Side-chain swaps in a minibinder against a Leucobacter YCII-related domain

Target, a YCII-related domain-containing protein from an unclassified Leucobacter: MRYLLLWHTDENELRERSPEWHEEIAAFLTRFEDELASTSELEWTEVLAPEAQAVMVGPGPVARDRDPAIEGKPLGRVWAVRAETRDRVVELASELAGELDAWIEVRAALPGSQRP

Starting binder, 79 residues: NDDDGDNDDDLKNTHFVMVQILTQLYRGLDFRRVRKQLKRNKTIRRLGKQLARADKNGASQAEITAIARQLKAAIDADQ

Computed backbone of the complex, before any changes:
């Protein structure tokens, strides 16, 4: 079964982290992603552009900048994972949450979802 | 007032942007070593600041990649 692991990020909070923290996170995420790829559990991952580049598009030809006061923290990173059980995906999300010192949202992809 | 480019806040921001962007484009970079290089190498510092400005200003992906390529080459050359 397929799941999305979602890390919603605040640029100000990330900028407050030490350079050492960012170095450790970069190394951790490389190992995390490599391990999941080696077990065929990682389908894809994305790092999204800064929130300042985001556009909200409404019904009709309406567009505006994203405003976090209205929309909340933007999505920053996504891991699409293949896991046999919910317990496995919670284990993966727990590892991310512990290392990132952040909440990770877990969303199941429904059966028959279109895949890239 | 023009600091010699070693302001801690400027270097921290430059390092932050370098980690975020270079991680997407290149694997296996040692960002602890890169932080030391950023402090001691004027070319790396200049290119890192250029990358940070381009990112802040919403430059195209092509522009970001071009600066990142020059930065990666400078990092590799600075052994």

The site was a largely helical, acidic face of the target, where E20, E23 and D34 lay among L14, R15, P19, H22, A26 and the strand residue V47. The binder met it with helix 1, helix 2 and the loop between them. All structures and effects reported here were computed predictions, not measurements. Each mutant was made from, and compared with, the best design so far, called the parent sequence. Swapped residues are always the binder's.

1. F31→L/R35→L changed helix 2, where F31 rested on target A26, and R35 lay against target P19 while forming salt bridges with E20 and E23. The mutant scored far below the parent sequence and had no reliable placement. Leucine cannot pair with acids and is smaller than phenylalanine, so either swap could have been responsible.

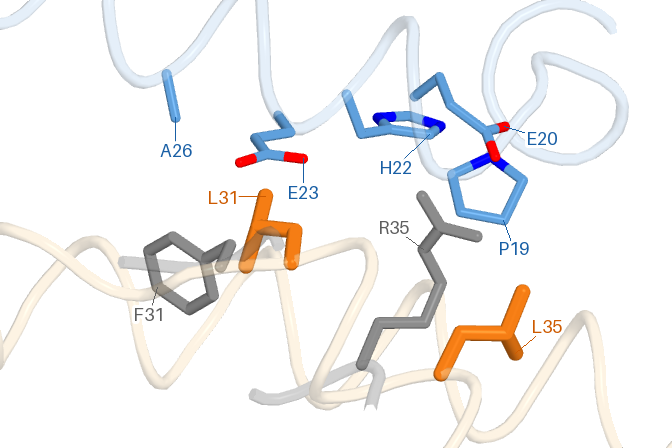
F31→L/R35→L near target P19, E20, E23 and A26, with old side chains gray, new ones orange and target residues blue. These views use one predicted model apiece and draw its polar contacts as dashes; some don't hold up in repeat predictions, and the text doesn't count them.

2. Q24→M/R35→D replaced the helix 1 glutamine touching target V47 and the arginine bridging target E20 and E23. This pair also scored far below the parent, its binding mode uncertain. Aspartate would probably be repelled by those glutamates, though the methionine's effect was not separated out.

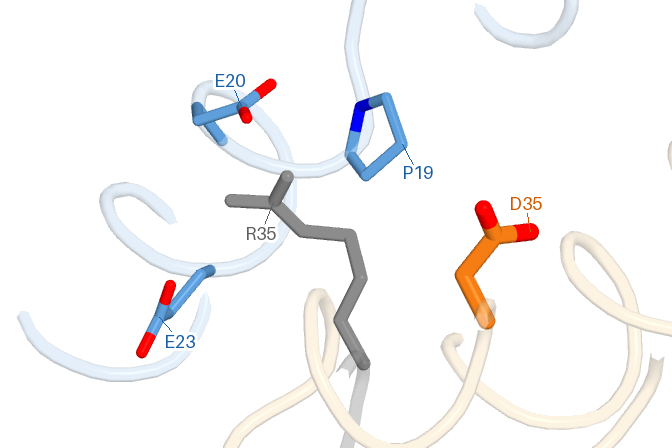
R35→D beside target P19, E20 and E23.

3. F16→L/V17→A shortened neighbors on helix 1. F16 sat against target L14, R15 and H22, while V17 only grazed R15. The result scored far below the parent, with no dependable docking. Losing the broad aromatic ring seemed the likelier cause, but the swaps came together.

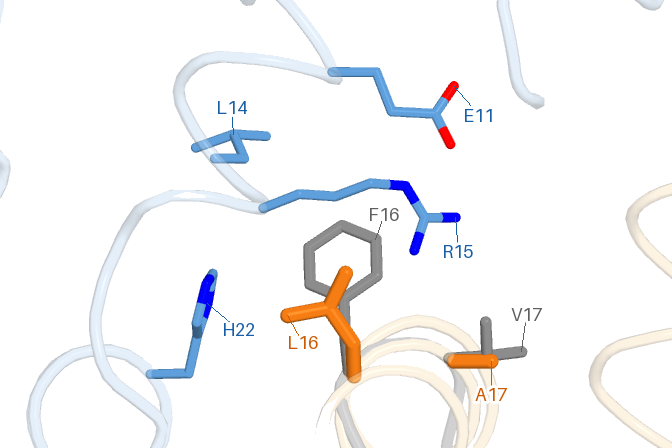
F16→L/V17→A overlaid on the parent's pose, near target L14, R15 and H22.

4. K12→F put a ring in place of the helix 1 lysine lying against target P19. It scored far below the parent and could not be placed with confidence. Aromatic rings often stack well on proline, so lysine's flexibility or charge may have mattered more here.

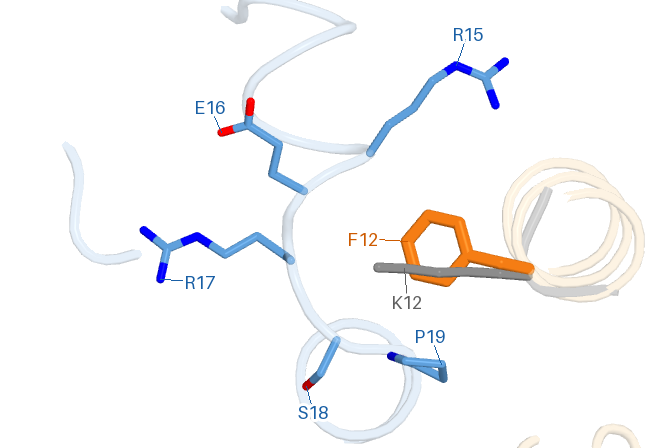
K12→F overlaid on the parent's pose, near target R15, E16 and P19.

5. R32→L/R35→N neutralized two helix 2 arginines, both paired with target E23, and R35 also with E20. Without them the design scored far below the parent and found no settled position. This acidic patch probably needed positive charge opposite it, though neither arginine's share was isolated.

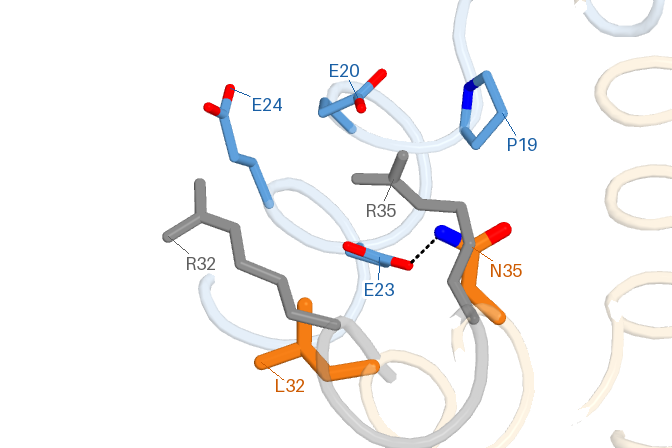
R32→L/R35→N facing target P19, E20 and E23.

6. N13→Y enlarged the helix 1 residue that hydrogen-bonded to target R15. The tyrosine mutant scored far below the parent, and its placement was doubtful. The bulky ring may have been unable to reproduce asparagine's close polar contact.

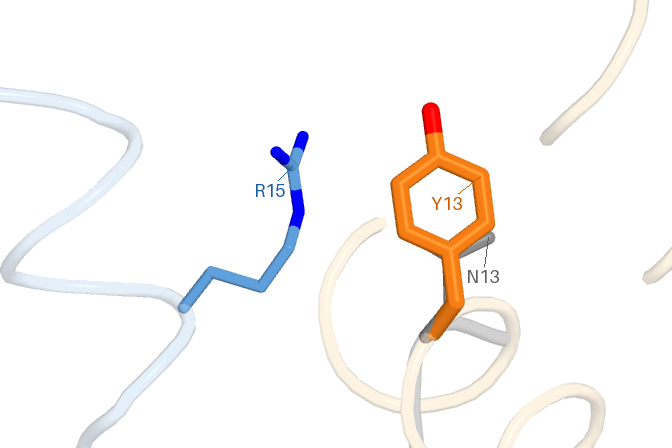
N13→Y next to target R15.

7. N13→E/V19→W changed that same asparagine and a helix 1 valine that only brushed target H22 and A26. The mutant scored above the parent and replaced it. E13 formed a salt bridge with target R15, while W19 packed against target H22 and I25 and hydrogen-bonded to the H22 backbone. Tryptophan offers both a broad face and a hydrogen-bond donor, which valine lacks. These gains apparently outweighed the loss of binder H15's packing on target E23 and binder R27's bridge to target D34.

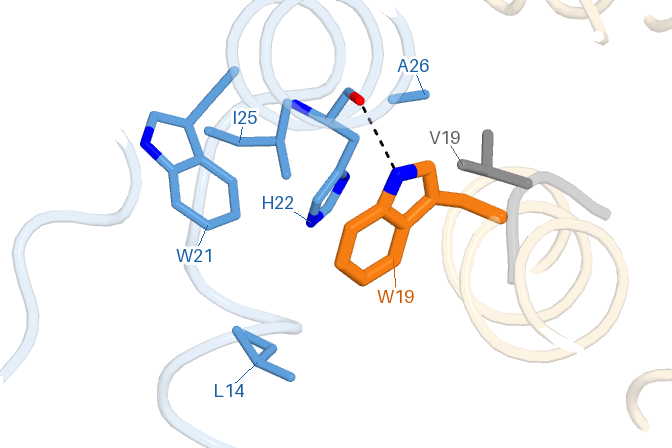
V19→W among target L14, H22, I25 and A26.

8. H15→F/R32→K altered the helix 1 histidine resting on target P19 and the helix 2 arginine now simply packed against target E23. Together they scored far above the parent, and both were carried forward. F15 covered P19 and E23, K32 stayed against E23, and binder R27 regained its bridge to target D34. A less polar ring plausibly suited the proline and the glutamate's carbon stem, but neither swap could be credited alone.

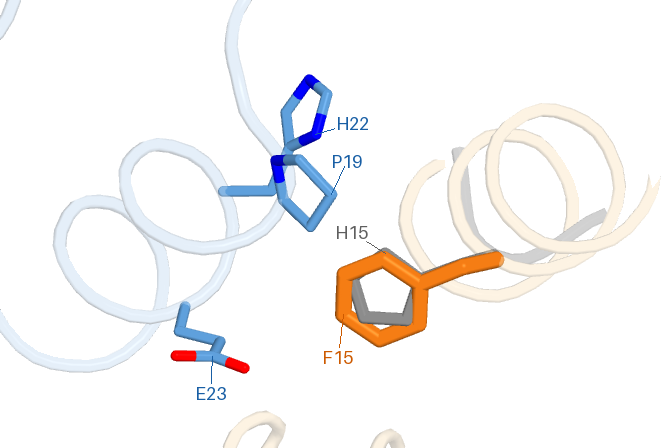
H15→F near target P19, H22 and E23.

9. D8→E lengthened a helix 1 acid that had no consistent contact with the target. It scored level with the parent and was not kept. Glutamate made no lasting contact either, as expected of a conservative swap outside the interface.

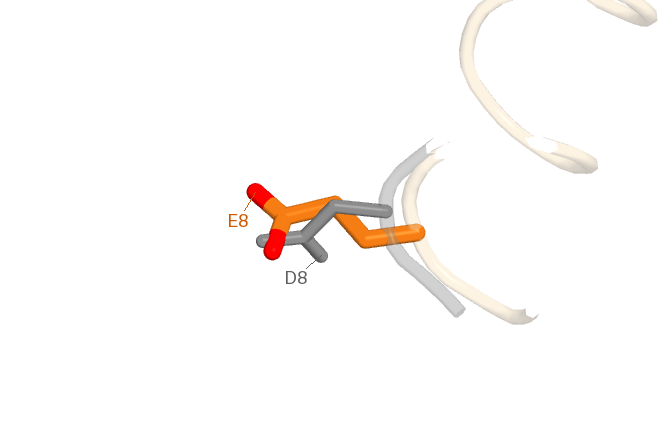
D8→E, with no target residue close enough to be drawn.

10. K12→N gave the position against target P19 a short, neutral, polar side chain. This scored far below the parent, leaving the arrangement of the complex unresolved. Asparagine and phenylalanine both lack lysine's flexible reach and positive charge, either of which might have been needed.

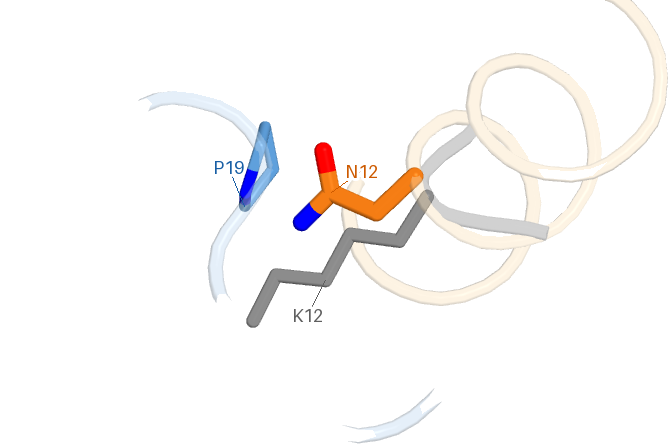
K12→N overlaid on the parent's pose, beside target P19.

11. E13→D shortened the glutamate that leaned on target R15 and formed a salt bridge with it. The mutant scored about even with the parent, which stayed in place. D13 hardly reached R15, so the bridge seemed dispensable. That hinted that W19 had supplied much of the gain in mutant 7.

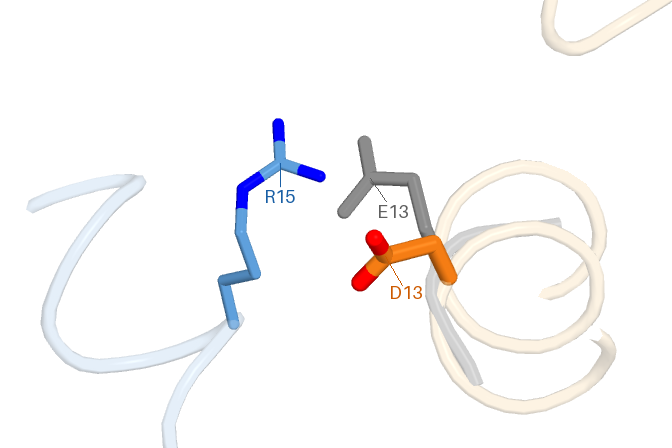
E13→D next to target R15.

12. E13→Q/R27→N removed the charges of the glutamate paired with target R15 and the loop arginine now bridging target E33 and D34. The design scored far below the parent, with no trustworthy docking. Because position 13 had just tolerated losing its bridge, R27 was the likelier source of the drop.

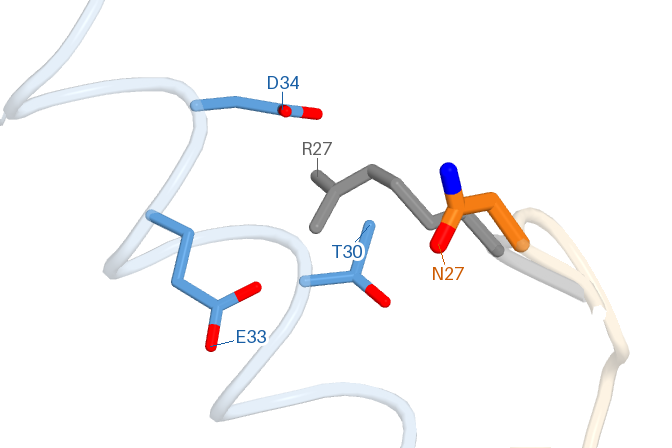
R27→N overlaid on the parent's pose, near target T30, E33 and D34.

13. T23→I replaced a helix 1 threonine that hydrogen-bonded to R77 on a target strand. On its own, this swap scored far below the parent and left the placement uncertain. Isoleucine keeps threonine's branching but is larger and has no hydroxyl, so a lost hydrogen bond or crowding could explain it.

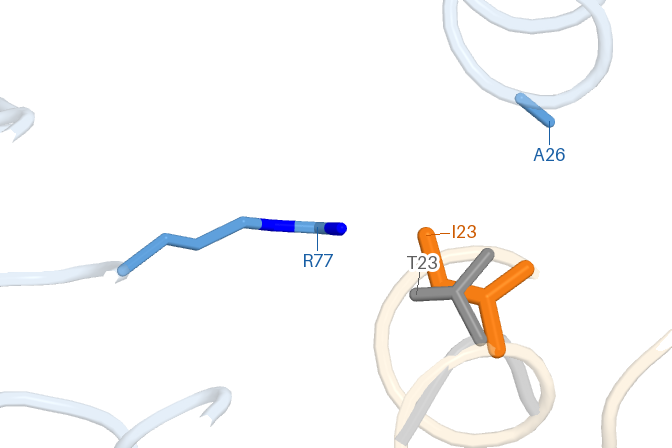
T23→I overlaid on the parent's pose, near target A26 and R77.

14. Q61→N trimmed one carbon from a helix 4 residue in only glancing contact with target Q53. The mutant scored far below the parent and lacked a credible binding mode. So faint a contact did not explain so large an effect.

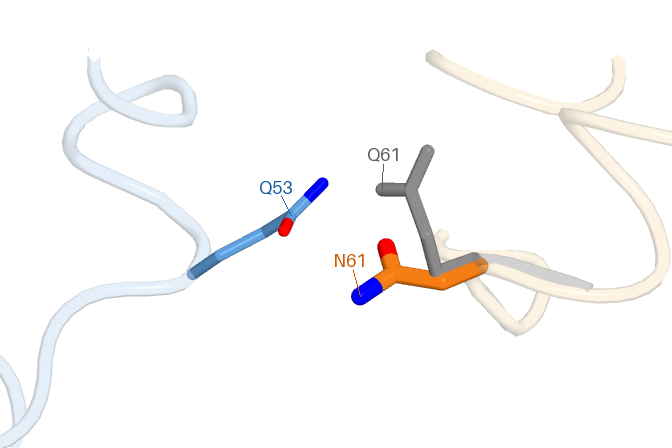
Q61→N overlaid on the parent's pose, beside target Q53.

15. F15→M/R27→A exchanged the ring lying over target P19 and E23 and the arginine paired with target E33 and D34. It scored far below the parent, and no firm placement emerged. As in mutant 12, the loop's positive charge was gone, although losing the ring could also have contributed.

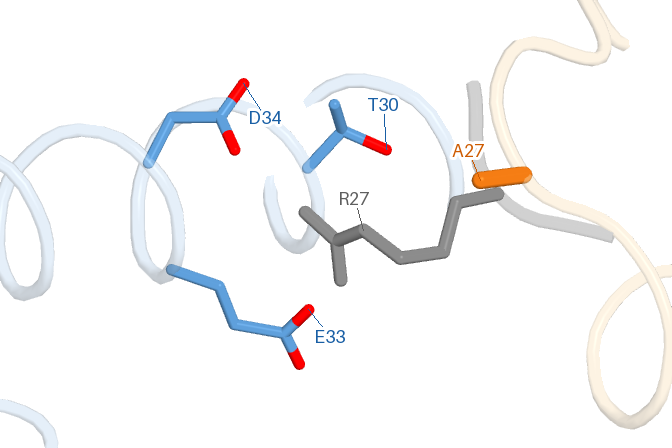
R27→A overlaid on the parent's pose, near target T30, E33 and D34.

16. Q20→K added a charge on helix 1, where glutamine had just skimmed target E11 and P50. The lysine mutant scored above the parent and became the new parent sequence. K20 lay along E11 and formed a salt bridge with it, so the gain probably came from pairing with a previously underused acid.

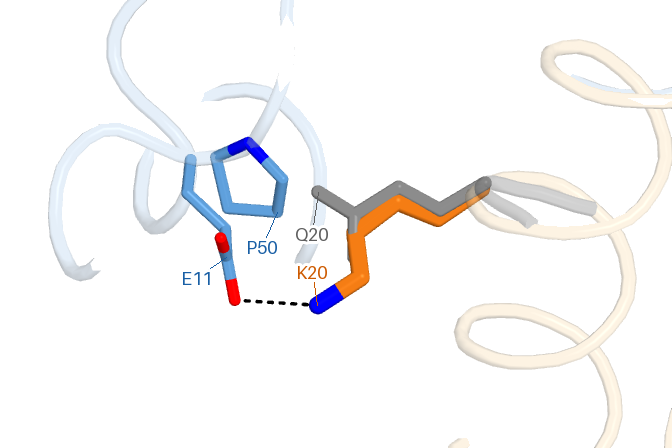
Q20→K near target E11 and P50.

17. K12→L offered target P19 an aliphatic partner in place of the lysine it touched. Leucine scored far below the parent, with no reliable docking, as phenylalanine and asparagine had. Hydrophobicity alone was evidently insufficient. Length or positive charge near an acidic face could account for all three, though K12 showed no salt bridge.

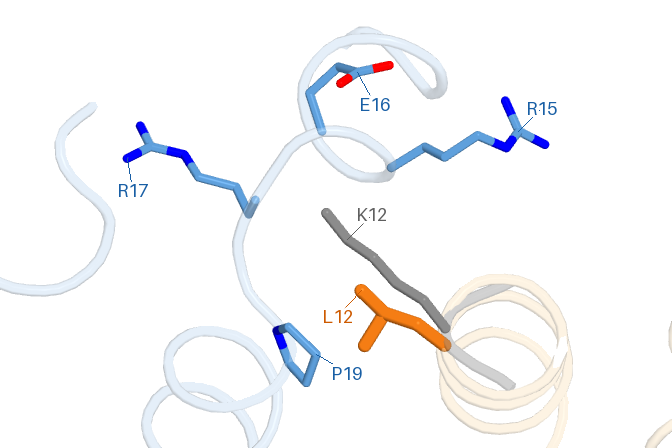
K12→L overlaid on the parent's pose, near target R15, E16 and P19.

18. F16→N/K20→H changed the ring set against target E11, L14, R15 and H22 and the lysine paired with E11. The pair scored far below the parent and could not be positioned convincingly. Asparagine would cover little of that surface, and histidine is short and mostly uncharged, so both may have contributed.

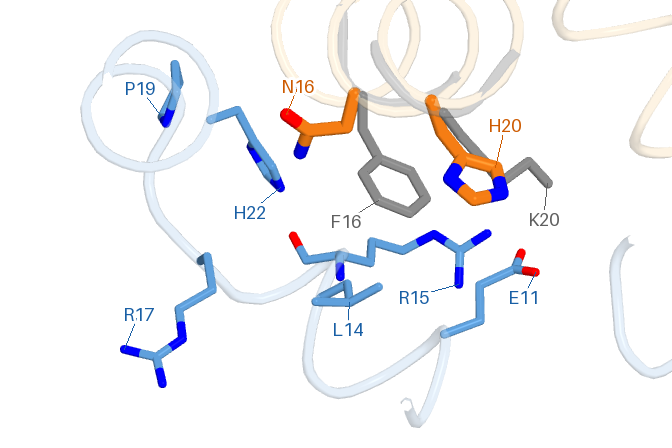
F16→N/K20→H overlaid on the parent's pose, near target E11, L14, R15 and H22.

The best design was mutant 16, carrying N13→E/H15→F/V19→W/Q20→K/R32→K. It scored far above the starting binder, and its interface was predicted with confidence.

Final binder: NDDDGDNDDDLKETFFVMWKILTQLYRGLDFKRVRKQLKRNKTIRRLGKQLARADKNGASQAEITAIARQLKAAIDADQ

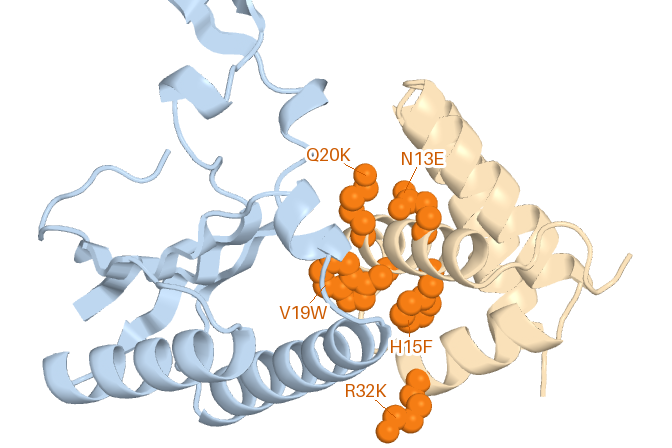
The whole final complex, with the target pale blue, the binder pale orange and side chains that differ from the start as orange spheres.

The predictions favored an aromatic center on binder helix 1: F15 over target P19 and E23, F16 against target E11, L14, R15 and H22, and W19 on target L14 and H22. Around it they favored long, positive side chains facing the target's acids, with binder K20 opposite E11, R27 opposite E33 and D34, K32 against E23, and R35 opposite E20 and E23. Of these assignments, only K20 was tested by a single swap. Binder F31 on target E23 and A26, and binder Q24 on target V47, added packing and were likewise changed only in pairs.

Single swaps argued for keeping binder K12 against target P19, the hydroxyl of binder T23 toward target R77, and binder Q61, which hydrogen-bonded to target Q53 in the final model. Position 13 accepted either acid opposite target R15, but tyrosine was disfavored. Binder D55 sat near the like-charged target E11 and was never varied. Above all, the predictions weighed against shrinking the central rings and against neutralizing or reversing the positive charges that faced the target's acids.